# Designing a minibinder for a ferric uptake regulation protein

The starting design is a 65-residue minibinder modelled against the ferric uptake regulation protein from Nitrospinota. All structures and binding outcomes here are computed, not measured.

Target sequence: MLNEFDIFKDFLHQQKLRWTPQRKMILDVFLSFDGHVQIESLHEKMQAQDPSLGIATLYRTLKLLVDCGLVEAHSFQNGRKTYERTFHVRHHDHLICTRCETTIEFEHPLIEKYQLEICEQYGFSLKSHKMELLGICRNCRK

Starting binder: VSSRERRRRENELIIVRVGRDRFVLPRRRVERLLRRLRRQMRNGYNSETARKLKRQLERALRRSQ

Backbone model:
Amino acid sequence: MLNEFDIFKDFLHQQKLRWTPQRKMILDVFLSFDGHVQIESLHEKMQAQDPSLGIATLYRTLKLLVDCGLVEAHSFQNGRKTYERTFHVRHHDHLICTRCETTIEFEHPLIEKYQLEICEQYGFSLKSHKMELLGICRNCRK
Amino acid sequence: VSSRERRRRENELIIVRVGRDRFVLPRRRVERLLRRLRRQMRNGYNSETARKLKRQLERALRRSQ
Repeated sequence: MLNEFDIFKDFLHQQKLRWTPQRKMILDVFLSFDGHVQIESLHEKMQAQDPSLGIATLYRTLKLLVDCGLVEAHSFQNGRKTYERTFHVRHHDHLICTRCETTIEFEHPLIEKYQLEICEQYGFSLKSHKMELLGICRNCRK
Repeated sequence: VSSRERRRRENELIIVRVGRDRFVLPRRRVERLLRRLRRQMRNGYNSETARKLKRQLERALRRSQ
């Protein structure tokens, strides 16, 4: 089973680095941000939880997160950098049989496109979506 | 390929499977992630986890063509 914590832990292990409570906390806090964030904002959030954490430690951990693919760094013309989580919008779409409870996960690119267009239309930043299509499966229809 | 067409393709949303979860990302971000992952794998990050992620990124790009 893969998730962001497993990927980061695995990367640290392969780099001969320890999986520490501090590194876990930094990832956990980072995953709480939506969209683009500057290191200063992350640092402020982290200092609210642990005032002893320095910005240099945060920067080093962000570099590790970028290297393992969980974070993307963006550079702007004015020299500013922002960071964004790579895996941002979760997808949980299921077909569910109301008679036998058989559950089939599905995906369709056009559904994703239209959901994002609706979010943009109403000024929403999409965080996740969950669609359940309730019906009768092939086996239960006869 | 025009700049408008290239930008539309780069902004195309694709679905990437990571473990049991599925995520929606622009094609351009998936391509960047794959390049970075391949670089890290050449530099020694070649675990089963890395290989699984690489396969999922590649699969997602093929499905969106």

The binder's strand 2 makes backbone hydrogen bonds with target Val89 and His91, while side chains from strands 1 and 2 and helix 2 surround target Phe87. Helix 3 and the preceding loop rest against the target's N-terminal region, from Leu2 to Gln14. Several binder arginines pair with target glutamates.

## Variant 1

How does predicted binding shift, if at all, with Ile15Val and Val18Ile?

Result: It barely shifts, so the running best stays. On strand 1, the smaller Val15 keeps target Glu107 but loses His91 and Glu112. The larger Ile18 adds target Leu2 to its Phe87 contact. Loss and gain may cancel.

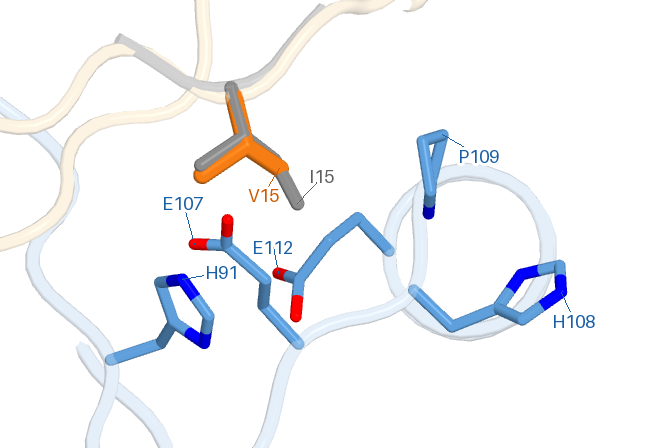
Ile15Val near target His91, Glu107 and Glu112, with the old side chain gray, the new one orange and target residues blue. The close-ups each come from a single predicted structure, whose polar contacts are dashed; a bond that most other predictions lack is treated as absent in the text.

## Variant 2

After Arg17Val and Thr49Ile, is the binder predicted to bind more or less avidly?

Result: More avidly, it seems, and both edits carry forward. Position 17 on strand 1 has no lasting target contact either way. On helix 3, Ile49 meets the same target residues as threonine: Leu2, Ile7 and Asp10. A nonpolar side chain plausibly suits the first two better, though neither edit is tested alone.

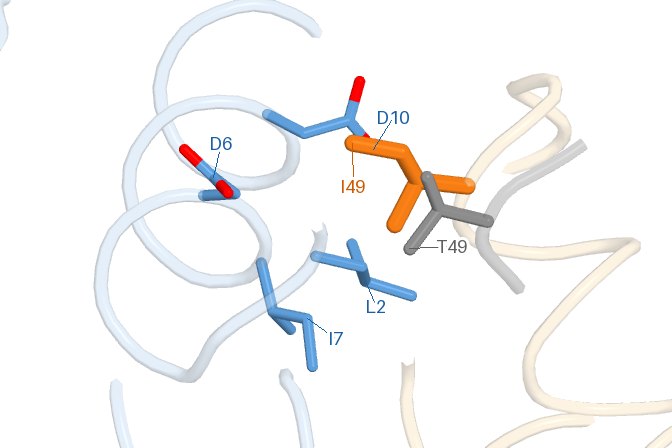
Thr49Ile beside target Leu2, Ile7 and Asp10.

## Variant 3

Do Val24His and Leu25Ala leave predicted binding increased, decreased or unchanged?

Result: Greatly decreased, and the edits are dropped. The binder can no longer be placed reliably. On strand 2, Val24 had touched target Val89, His91 and Glu112, and Leu25 had touched Thr86 and Phe87. A polar ring and a shortened side chain may both disrupt this packing.

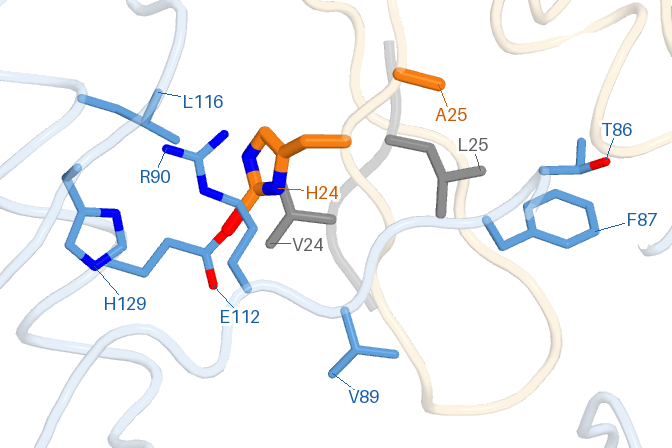
Val24His and Leu25Ala near target Phe87, Val89 and Glu112.

## Variant 4

Should Arg22Ala, Leu25Asp, Leu33Phe and Arg36Lys make the binder bind worse than the running best?

Result: Yes, far worse by prediction, so none is kept. No dependable pose emerges. Strand 2 loses the arginine that paired with target Glu105 and gains a charge where leucine met Phe87. Helix 2 changes at its contacts with target Gly69, Phe87 and Asp67. Any of these could contribute.

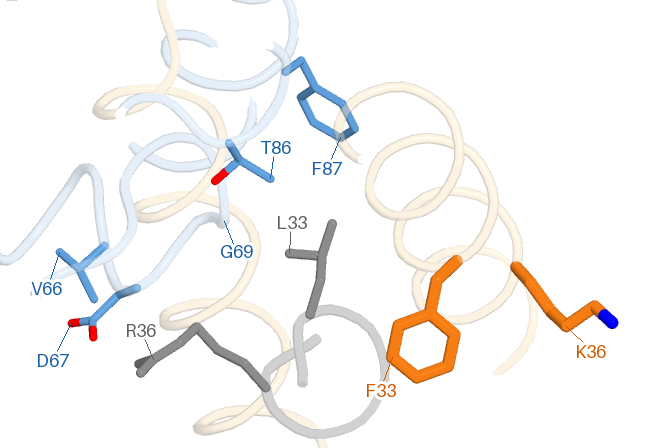
Leu33Phe and Arg36Lys, laid onto the earlier pose, near target Asp67, Gly69 and Phe87.

## Variant 5

Which way, if any, does modelled binding move with Ile15Leu and Arg36Ile?

Result: Downward, and the running best stays. Leu15 loses strand 1's contacts with target His91 and Glu107. On helix 2, Ile36 gives up a salt bridge to target Asp67 and meets Cys68 and Gly69 instead. The pose shifts, breaking the backbone bond from binder Arg22 to target His91. Either edit could be responsible.

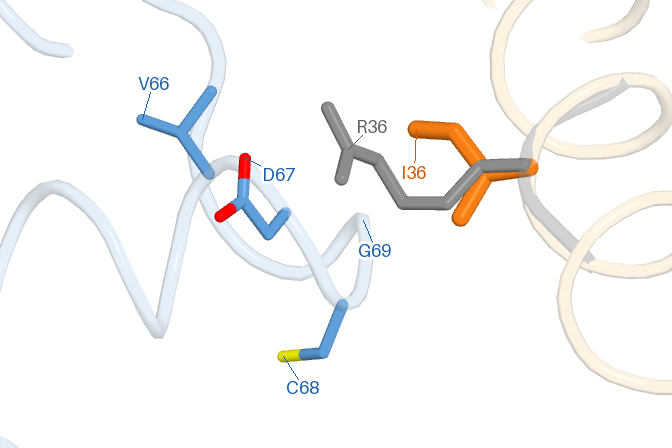
Arg36Ile near target Asp67, Cys68 and Gly69, with the old binder laid onto the new pose.

## Variant 6

With Leu25His and Gln40Asn, is binding expected to be more or less avid?

Result: Much less avid, it seems, and both edits are discarded. The binder's placement becomes uncertain. Histidine may be too polar to replace strand 2's leucine against target Phe87, although the shortening of Gln40, which touched target Asp67 from helix 2, is not ruled out.

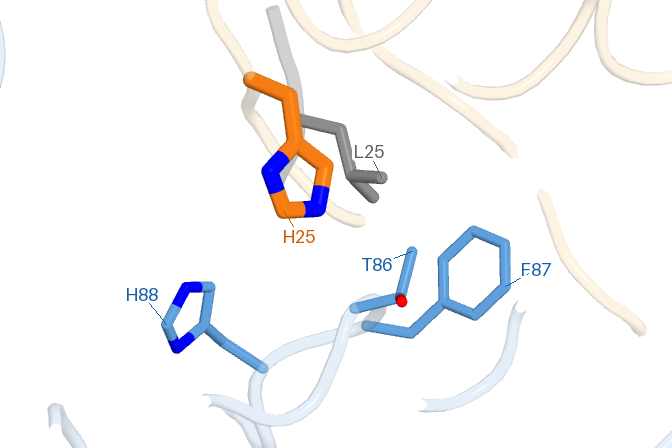
Leu25His near target Thr86, Phe87 and His88.

## Variant 7

Is the predicted effect of Tyr45Trp an increase in binding, a decrease or no change?

Result: An increase, and this becomes the running best. In the loop before helix 3, tryptophan retains tyrosine's hydrogen bond to target Asp10 and its contacts with Phe11 and Gln14, while also reaching Ile7 and Cys68. The larger ring probably fills this mostly nonpolar site better, and its NH can donate the hydrogen bond.

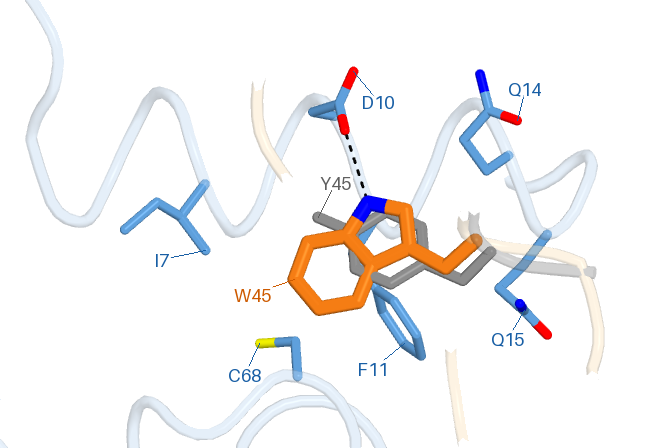
Tyr45Trp among target Ile7, Asp10, Phe11, Gln14 and Cys68.

## Variant 8

Is a binder with Arg22Ile and Leu25Ser expected to fall behind the running best?

Result: Yes, far behind, so neither strand 2 edit is kept. Ile22 only grazes the target, losing the salt bridges to Glu105 and Glu107 and the backbone bond to His91. Ser25 hydrogen-bonds to the backbone of target Thr86 but leaves Phe87. One new bond apparently cannot offset these losses.

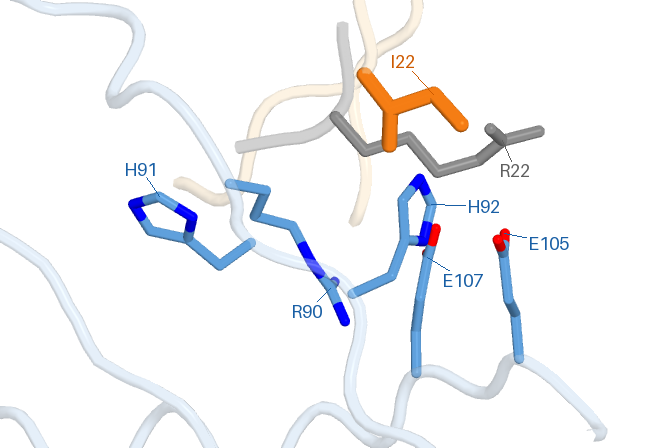
Arg22Ile near target His91, Glu105 and Glu107.

## Variant 9

Does Asp21Glu shift computed binding?

Result: Not appreciably, and Asp21 stays. On strand 2, the longer glutamate keeps the charge but loses the salt bridge to target Arg90, suggesting that this pair contributes little.

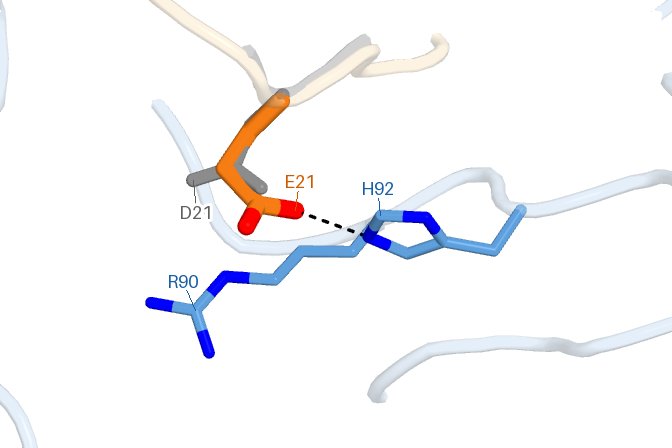
Asp21Glu near target Arg90 and His92.

## Variant 10

Do Phe23Leu and Leu25Lys make modelled binding more or less avid?

Result: Far less avid, apparently, and both are dropped. The model finds no trustworthy placement. Both strand 2 residues had touched target Phe87, with Phe23 also meeting Val89 and Arg90. Removing a ring and adding a charge probably spoils this hydrophobic cluster.

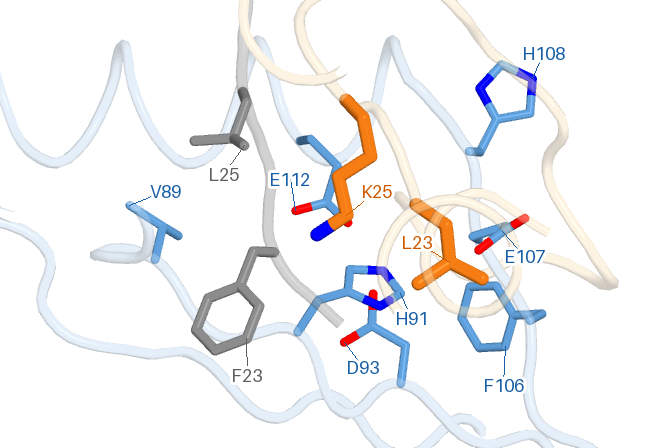
Phe23Leu and Leu25Lys, laid onto the earlier pose, with target Val89, His91 and Glu112 drawn.

## Variant 11

Is expected binding increased, decreased or unchanged by Arg36Ile and Trp45Phe?

Result: Sharply decreased, so the running best stays. The pose is too uncertain to show new contacts. In the loop, phenylalanine is smaller than tryptophan and cannot donate a hydrogen bond to target Asp10. On helix 2, isoleucine cannot replace arginine's bond to the backbone of target Val66. The two effects cannot be separated.

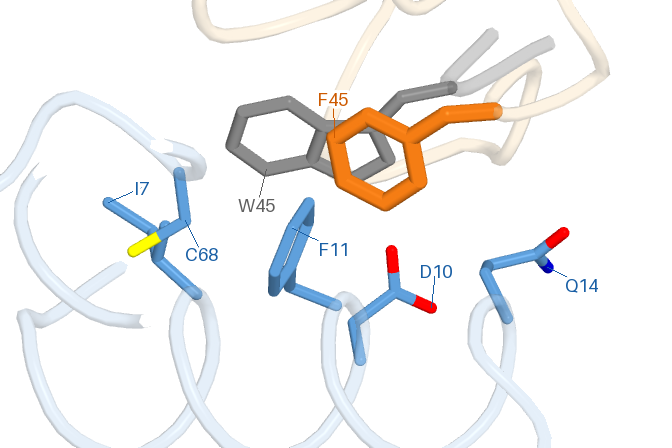
Trp45Phe near target Ile7, Asp10 and Phe11.

## Variant 12

Should the variant with Asp21Trp and Arg29Tyr bind worse than the running best?

Result: Yes, it is predicted to bind much worse and is set aside. Trp21 on strand 2 loses target Arg90. Tyr29 on helix 2 touches target Glu72 but forfeits the salt bridge to Glu84, and binder Arg22 loses its backbone bond to target His91. Since variant 9 tolerates losing the Arg90 pair, the missing arginine or the added bulk seems the likelier cause.

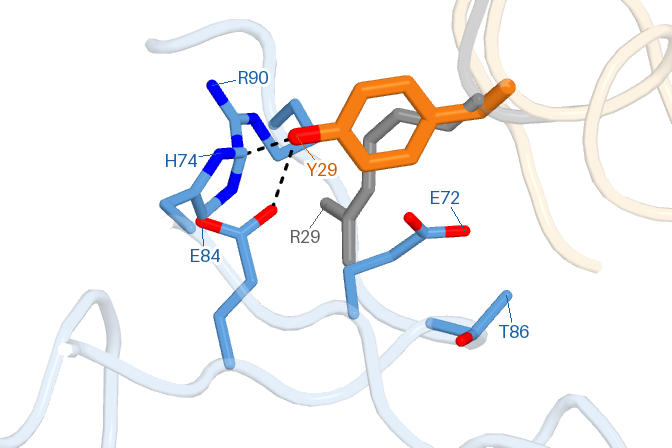
Arg29Tyr near target Glu72 and Glu84, with the old binder laid onto the new pose.

## Variant 13

How does predicted binding respond to Val1Met?

Result: It hardly moves, and the edit is not kept. Neither side chain at the binder's N-terminus makes a persistent target contact.

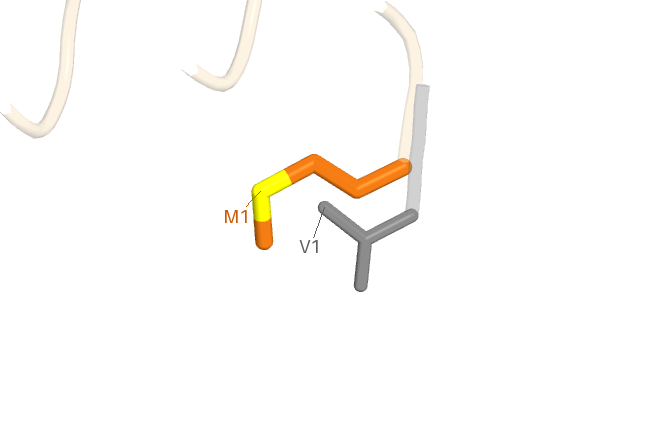
Val1Met, with no target residue close enough to draw.

## Variant 14

After Leu13Pro and Val18Leu, is computed binding more or less avid?

Result: More avid, it seems, and both strand 1 edits carry forward. Pro13 adds target Glu112 and Leu116 to its Lys113 contact. Leu18 touches target Leu2 and Phe87, as valine did, while neighbouring binder Gly19 gains a backbone hydrogen bond to Leu2. The strand may sit more snugly, but the credit cannot be divided.

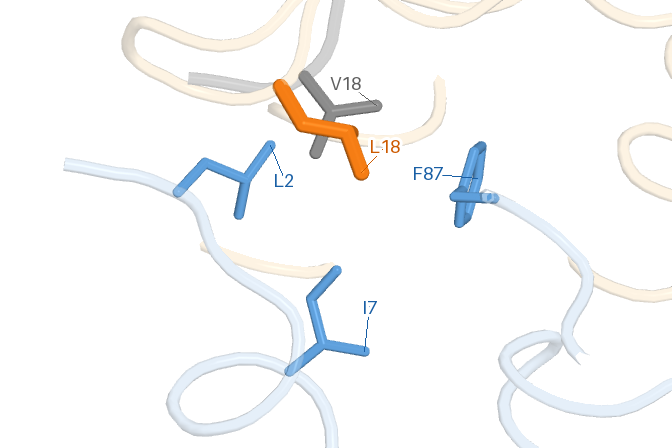
Val18Leu among target Leu2, Ile7 and Phe87.

## Variant 15

Do Phe23Tyr, Arg36Ile, Gln40Asn and Lys52Glu increase predicted binding, decrease it or leave it unchanged?

Result: They increase it, and all four are kept. Tyr23 on strand 2 holds target Phe87 and trades His88 and Arg90 for Val89. On helix 2, Ile36 meets target Gly69, and Asn40 hydrogen-bonds to the backbone of Asp67. Glu52 on helix 3 still touches target Leu2. Binder Arg29 also gains a backbone contact through a hydrogen bond to target Thr86.

No single edit can claim the gain. Ile36 and Asn40 both appeared in poorer variants, so their effects may depend on the accompanying edits.

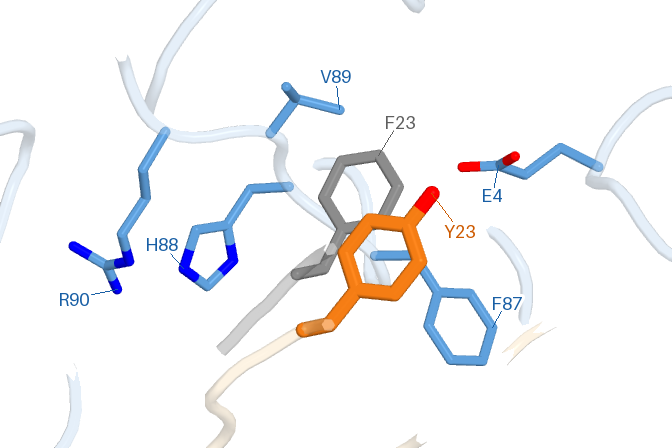
Phe23Tyr near target Phe87, His88 and Val89.

## Variant 16

With Leu25Tyr and Arg29Asn, should the binder bind worse than the running best?

Result: Yes, far worse in the prediction, and both are dropped. Tyr25 on strand 2 keeps target Phe87 and adds Thr86 and a hydrogen bond to the His88 backbone. On helix 2, however, Asn29 loses the salt bridges to target Glu72 and Glu84 and the hydrogen bonds to Thr86 and His88. That loss may outweigh the new contacts.

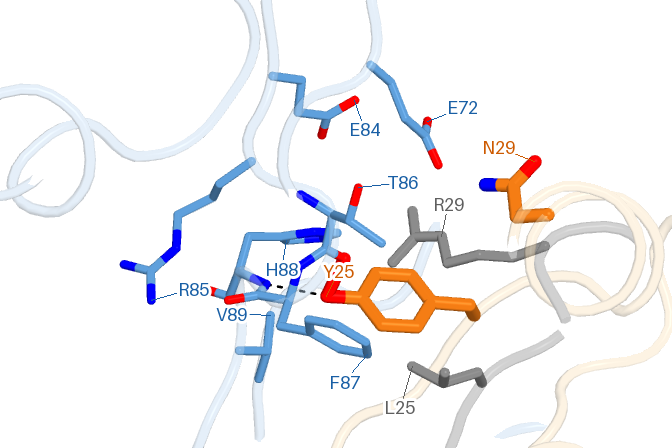
Leu25Tyr and Arg29Asn near target Glu72, Glu84, Phe87 and His88.

## The resulting design

Variant 15 is the overall best, with a confidently modelled interface and far better predicted binding than the start. It carries Leu13Pro, Arg17Val, Val18Leu, Phe23Tyr, Arg36Ile, Gln40Asn, Tyr45Trp, Thr49Ile and Lys52Glu.

Final binder: VSSRERRRRENEPIIVVLGRDRYVLPRRRVERLLRILRRNMRNGWNSEIARELKRQLERALRRSQ

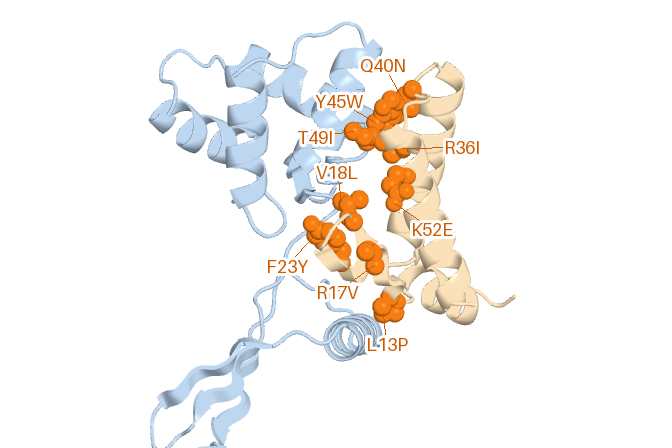
The final complex, with the target pale blue, the binder pale orange and side chains that differ from the start as orange spheres.

## What this target wants

The predictions favor covering two hydrophobic patches. Around target Phe87, they favor leucines at binder positions 18, 25 and 33 and an aromatic ring at 23. Along target Leu2, Ile7 and Phe11, they favor a nonpolar residue at binder position 49 and tryptophan at 45, which also hydrogen-bonds to target Asp10. Trp45 is the only improvement shown by a lone edit.

They also favor binder Arg29, whose long, positive side chain reaches target Glu72 and Glu84. Binder positions 1 and 21 tolerate conservative edits, while 36 appears to depend on context.

Avoid replacing binder Leu25, Arg29 or Arg22, or shrinking the ring at 45. Every such variant is predicted to bind far worse, although each also carries other edits.